Biochemist: The target is a head-tail adaptor from Actinomycetes.

Target sequence: MGIPAWLLRHEITVEPYEGSGANGPIYGDARTVRCFLDEGRTAVRNSEGREVTAEAVAYCPLDAGIGTEDRVTALGRESRVLTVKRRDGGGLPTPDHLEVALQ

Starting antibody Fv: VH: QVQLVQSGAEVKKPGASVKVSCKASGYDFIFILLHWVRQAPGQGLEWMGRILLFVHHTKYAPRLQDRVTMTRDTSTSTVYMELSSLRSEDTAVYYCARNADDNPEGMAVWGQGTTVTVSS VL: DVVMTQSPLSLPVTLGQPASISCKSSQSLLDSLGNNLVNWFQQRPGQSPRRLIYKASTRDSGVPDRFSGSGSGTDFTLKISRVEAEDVGVYYCMQDLQLPDTFGQGTRLEIK

Structural biologist: Every structure and outcome here comes from computation, with nothing measured in an assay.

Biochemist: Numbering each chain sequentially, does light-chain L37E improve binding over the starting baseline?

Structural biologist: No, predicted binding is on a par. Leu37 in CDR-L1 only grazes target Arg9, and glutamate finds no steady contact despite its complementary charge. We keep leucine.

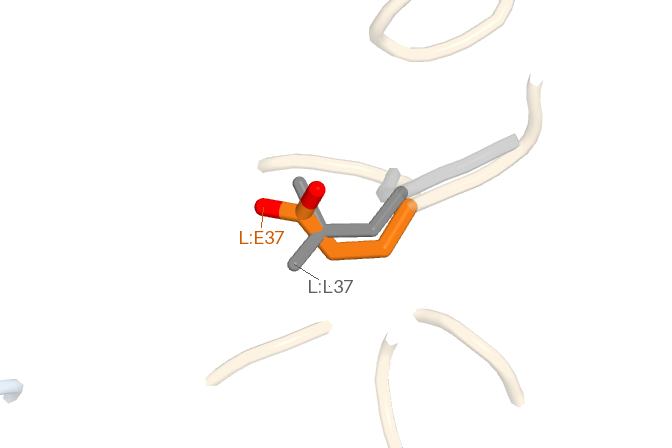
Light-chain L37E, with no target residue near enough to draw; close-ups show old side chains gray, new ones orange and target residues blue. The close-ups each come from a single predicted structure, whose polar contacts are dashed; only those that persist from model to model count as bonds in the text.

Biochemist: Would heavy-chain L33I/D102M make the binder better?

Structural biologist: Probably, yes, and it becomes the baseline. In CDR-H1, Leu33 hardly reaches target Phe36, whereas isoleucine packs against both Phe36 and Leu7. In CDR-H3, Asp102 skims target Trp6, while methionine rests against it. Neighboring contacts shift too. Better hydrophobic packing may explain the gain, but this trial cannot separate the mutations.

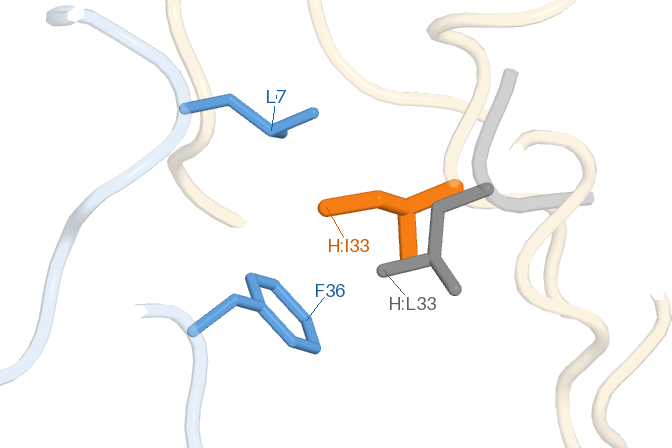
Heavy-chain L33I with target Leu7 and Phe36.

Biochemist: With heavy-chain M102G, does the binder become less sticky?

Structural biologist: No, it is modelled as equally sticky. Glycine gives up most of the contact with target Trp6, so the methionine's packing seems dispensable. Met102 stays.

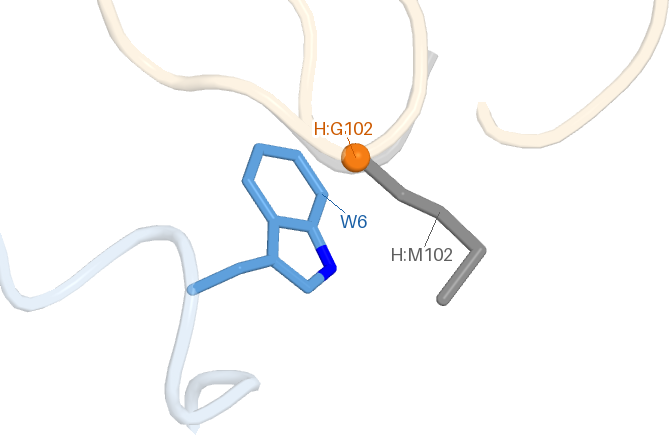
Heavy-chain M102G with target Trp6.

Biochemist: Would swapping the baseline for heavy-chain M102Y be an improvement?

Structural biologist: No, the prediction is a lateral change. Tyrosine lies against target Trp6 as methionine does, and its aromatic ring brings no apparent advantage.

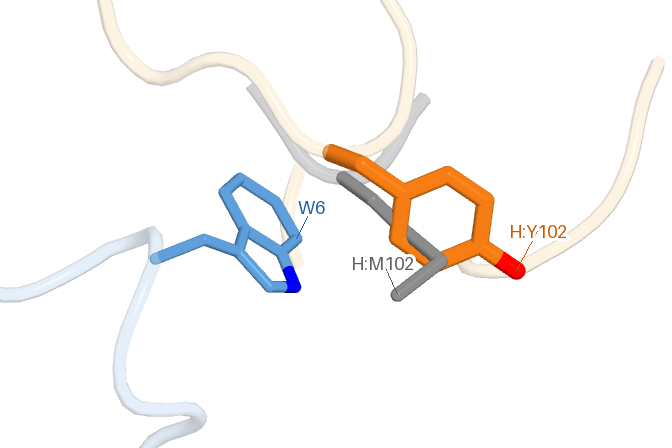
Heavy-chain M102Y with target Trp6.

Biochemist: Does heavy-chain I33E/F54S leave the target more firmly bound?

Structural biologist: No, far less firmly, by prediction. In the baseline, Ile33 contacts target Leu7 and Phe36, while Phe54 in CDR-H2 nestles among target Ile3, Leu7, Phe36, Tyr59 and Pro95. The variant cannot be placed reliably, so its contacts are unknown. A charge and a small polar group presumably suit this hydrophobic patch poorly, though neither can be blamed alone.

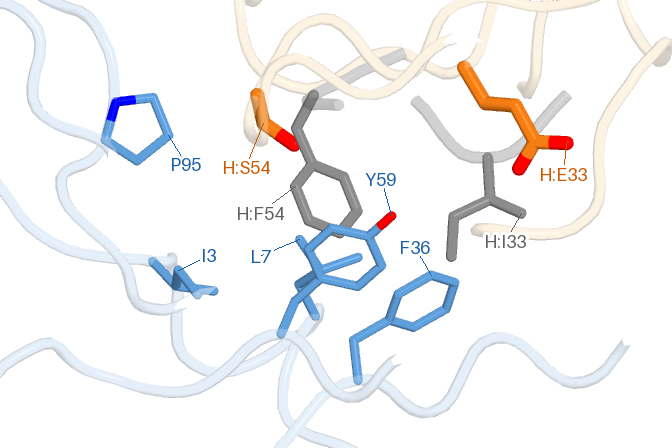
Heavy-chain I33E/F54S with target Ile3, Leu7, Phe36, Tyr59 and Pro95.

Biochemist: Compared with the baseline, does heavy-chain E105Y improve binding?

Structural biologist: Yes, computed binding improves, and we carry it forward. Glu105 in CDR-H3 forms a salt bridge with target Arg9. Tyrosine packs against that arginine instead, and light-chain Asp96 gains a backbone hydrogen bond to it. Arginine's flat, charged end often pairs well with aromatic rings, which may outweigh the lost bridge.

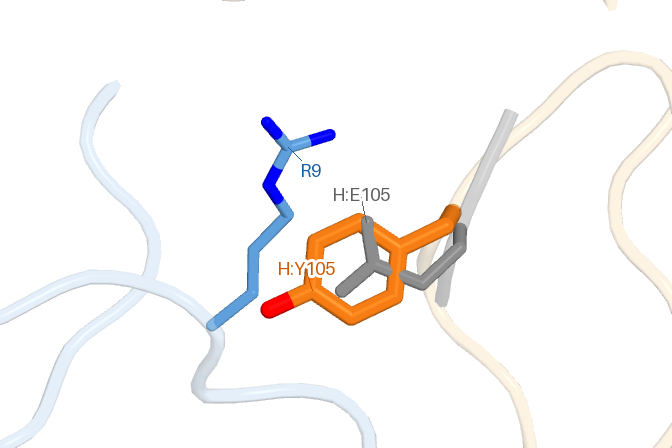
Heavy-chain E105Y with target Arg9.

Biochemist: Would heavy-chain N103M/light-chain L97Y make a better binder?

Structural biologist: Probably not; it looks worse. Before and after, position 103 in CDR-H3 only brushes target Trp6, as position 97 in CDR-L3 does target Leu75. Light-chain Ser32 loses its hydrogen bond to the target's Glu11 backbone, while heavy-chain Pro104 gains a backbone hydrogen bond to target Arg9. That exchange doesn't clearly explain the decline.

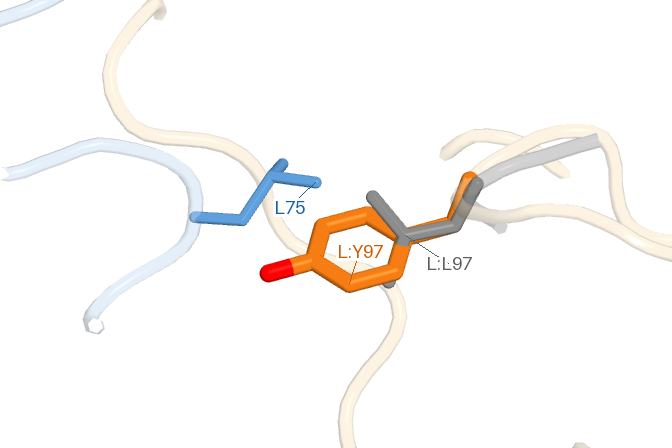
Light-chain L97Y with target Leu75.

Biochemist: Is the binder less sticky with heavy-chain N103D?

Structural biologist: No, it is expected to be just as sticky. Asparagine and aspartate both sit at the fringe of target Trp6, where the added charge seems to matter little. Asn103 stays.

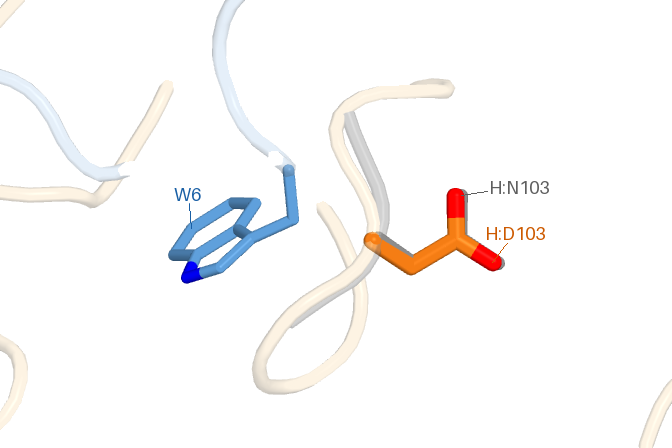
Heavy-chain N103D with target Trp6.

Biochemist: Would switching to heavy-chain L52I improve our hit?

Structural biologist: No, it is a predicted setback. Either side chain in CDR-H2 contacts target Phe36 and Asp38. With isoleucine, however, heavy-chain Ile33 stops packing against target Leu7, and heavy-chain Lys59 against target Asp38. Branching nearer the backbone may disturb these neighbors.

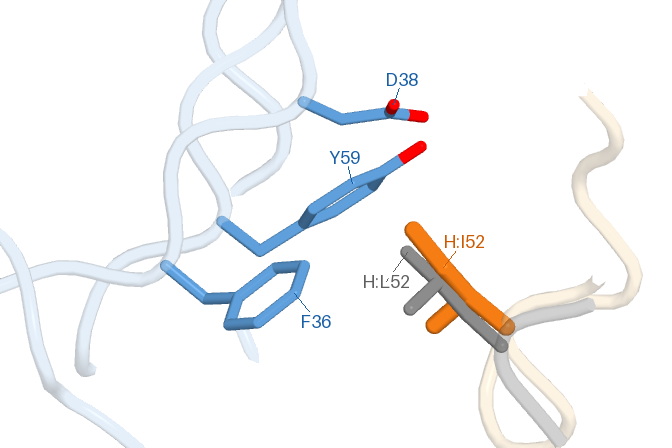
Heavy-chain L52I with target Phe36, Asp38 and Tyr59.

Biochemist: Is the target held more firmly with light-chain D96I?

Structural biologist: No, just as firmly in the model. Asp96 in CDR-L3 makes a salt bridge and a backbone hydrogen bond with target Arg9. Isoleucine keeps only the latter, suggesting the charge is optional. Light-chain Ser32 again loses its bond to target Glu11, here without evident cost. We retain aspartate.

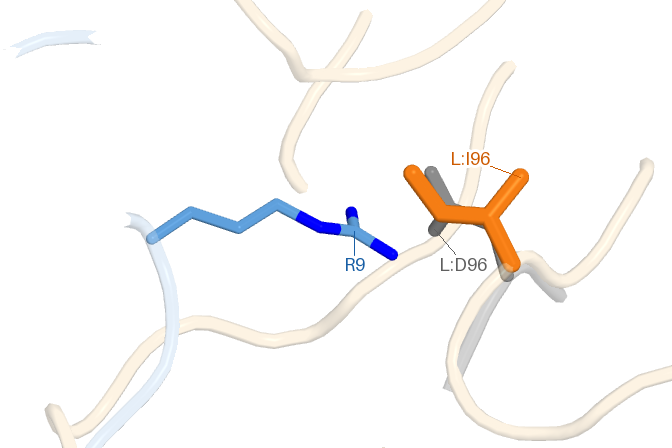
Light-chain D96I with target Arg9.

Biochemist: Does heavy-chain L52F bind better than the baseline?

Structural biologist: No, predicted binding declines. Phenylalanine keeps leucine's contact with target Phe36 and trades Asp38 for Leu7 and Tyr59. Meanwhile, heavy-chain Ile33 loses target Leu7, and heavy-chain Phe54 loses target Phe36. Both replacements at 52 cost Ile33 the same contact, so leucine may simply fit its neighbors best.

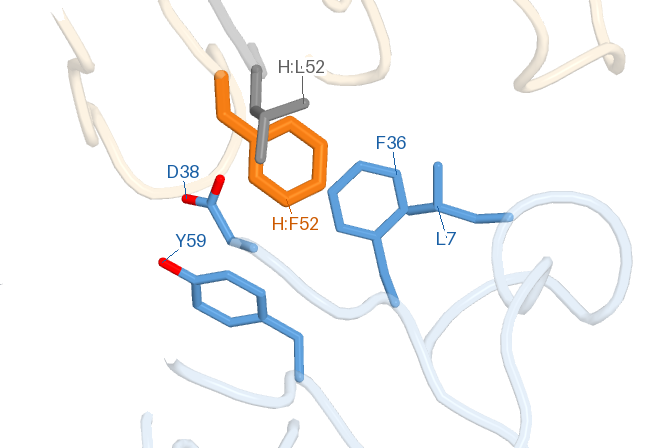
Heavy-chain L52F with target Leu7, Phe36, Asp38 and Tyr59.

Biochemist: Would light-chain S32D make the binder better?

Structural biologist: Probably, yes, so it joins the baseline. Ser32 in CDR-L1 hydrogen-bonds to the backbone of target Glu11. Aspartate instead bonds to the backbone of target Leu75 and packs against that loop residue. Light-chain Leu97 now settles against Leu75 too, and light-chain Leu33 against target His10. The benefit may come from this wider engagement.

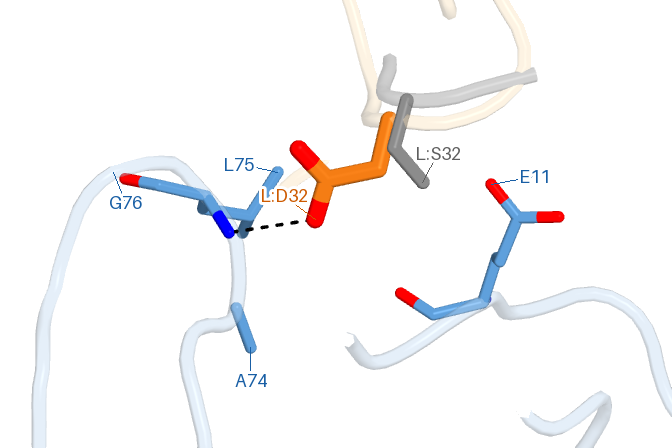
Light-chain S32D with target Glu11, Ala74, Leu75 and Gly76.

Biochemist: On this baseline, does heavy-chain M102Y make the binder less sticky?

Structural biologist: No, it is again predicted to be equally sticky. Both side chains lean on target Trp6, and the intervening mutations reveal no preference. Methionine remains.

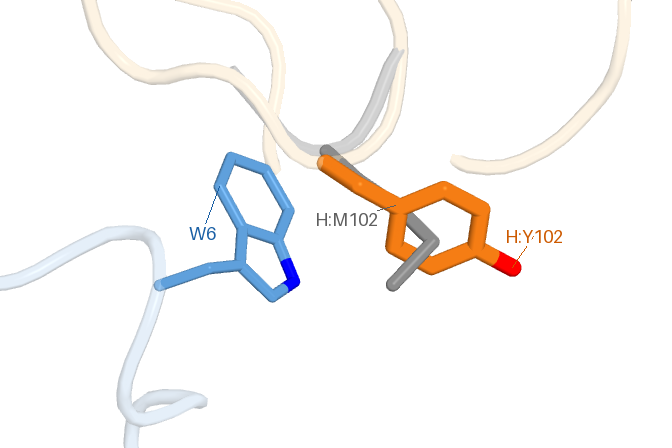
Heavy-chain M102Y with target Trp6.

Biochemist: Would adopting heavy-chain N103S improve our hit?

Structural biologist: No, it is computed as a sideways move. Serine, like asparagine, scarcely meets target Trp6, so there seems little to lose by shortening this side chain.

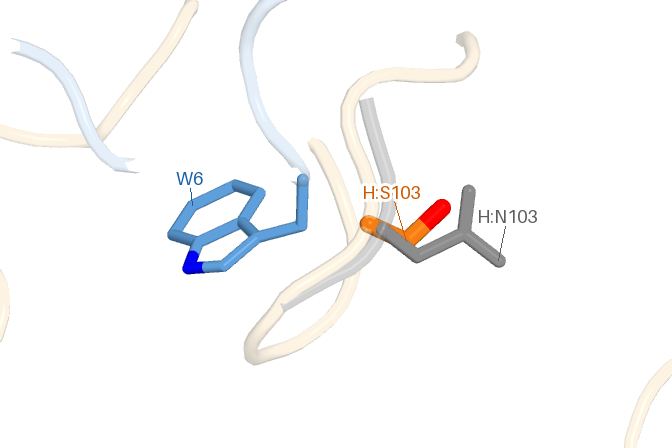
Heavy-chain N103S with target Trp6.

Biochemist: Does heavy-chain F31Y/Y105W grip the target more firmly?

Structural biologist: No, the modelled grip is about the same, so the baseline stands. Tyrosine at 31 in CDR-H1 preserves phenylalanine's packing against target Pro4 and Trp6, and tryptophan at 105 still lies against target Arg9. Light-chain Asp96 loses its salt bridge to Arg9, again suggesting that bridge is expendable.

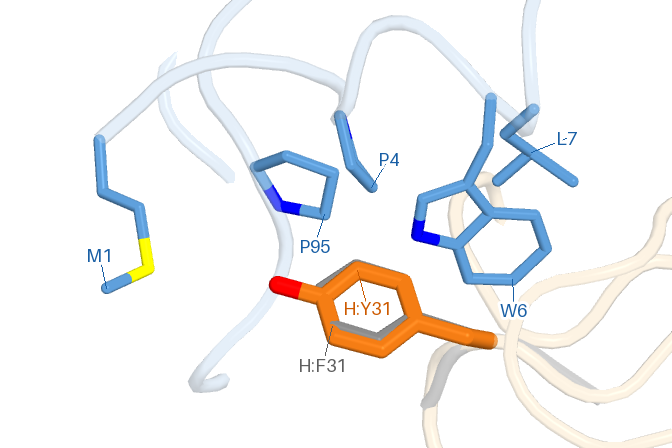
Heavy-chain F31Y with target Met1, Pro4, Trp6, Leu7 and Pro95.

Biochemist: Does binding improve with heavy-chain H57K?

Structural biologist: Yes, it is predicted to improve, giving a new baseline. His57 in CDR-H2 packs against target Tyr59 and hydrogen-bonds to it, whereas lysine makes only glancing contact with target Asp38, Tyr59 and Glu99. The contacts alone don't explain the gain. A positive charge near two acidic residues may help, although no salt bridge appears.

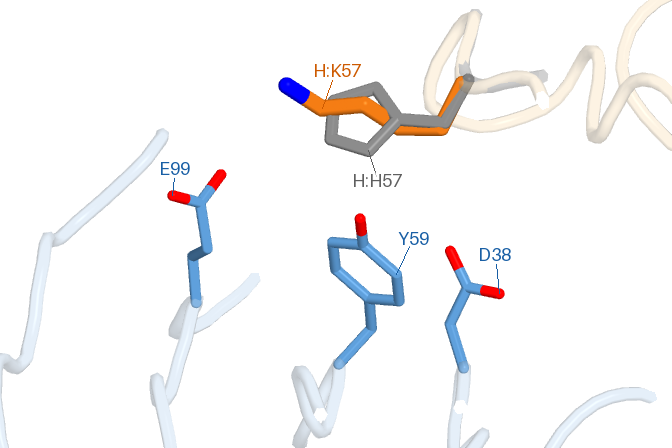
Heavy-chain H57K with target Asp38, Tyr59 and Glu99.

Biochemist: Would light-chain L37P give a better binder?

Structural biologist: Probably not; it looks unchanged. Proline, like leucine, only skirts target Arg9. Together with the glutamate trial, that suggests a tolerant, peripheral position.

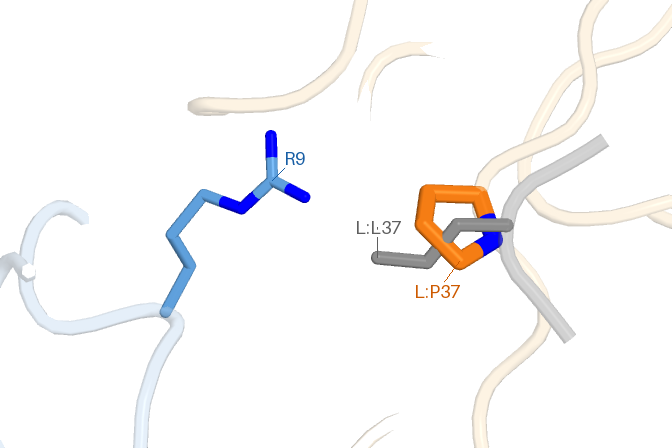
Light-chain L37P with target Arg9.

Biochemist: Which design ranks best overall?

Structural biologist: The one carrying heavy-chain L33I/H57K/D102M/E105Y and light-chain S32D. It is predicted to be far better than the start, with a confidently modelled interface.

Its sequence: VH: QVQLVQSGAEVKKPGASVKVSCKASGYDFIFIILHWVRQAPGQGLEWMGRILLFVHKTKYAPRLQDRVTMTRDTSTSTVYMELSSLRSEDTAVYYCARNADMNPYGMAVWGQGTTVTVSS VL: DVVMTQSPLSLPVTLGQPASISCKSSQSLLDDLGNNLVNWFQQRPGQSPRRLIYKASTRDSGVPDRFSGSGSGTDFTLKISRVEAEDVGVYYCMQDLQLPDTFGQGTRLEIK

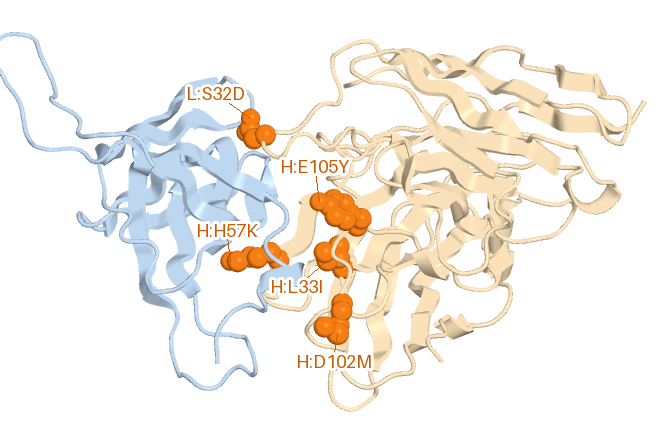
The whole final complex, with the target pale blue, the binder pale orange and side chains that differ from the start as orange spheres.

Biochemist: What does this target want from a binder?

Structural biologist: The predictions favor a closely fitted hydrophobic core, with heavy-chain Ile33, Leu52 and Phe54 covering the patch around target Leu7 and Phe36. Beside it, aromatic side chains at heavy-chain 31 and 105 suit target Pro4 and Trp6, and Arg9, respectively.

Near target Asp38 and Glu99, they favor lysine at heavy-chain 57. Heavy-chain Arg50 and Lys59 form salt bridges with Asp38, though no trial varies them. At the target's Leu75 loop, they prefer aspartate to serine at light-chain 32.

Heavy-chain 102 and light-chain 37 and 96 tolerate quite different side chains, and heavy-chain 103 accepts small polar ones. The predictions argue against isoleucine or phenylalanine at heavy-chain 52, the heavy-chain N103M/light-chain L97Y pair and, above all, making heavy-chain 33 and 54 charged or polar together.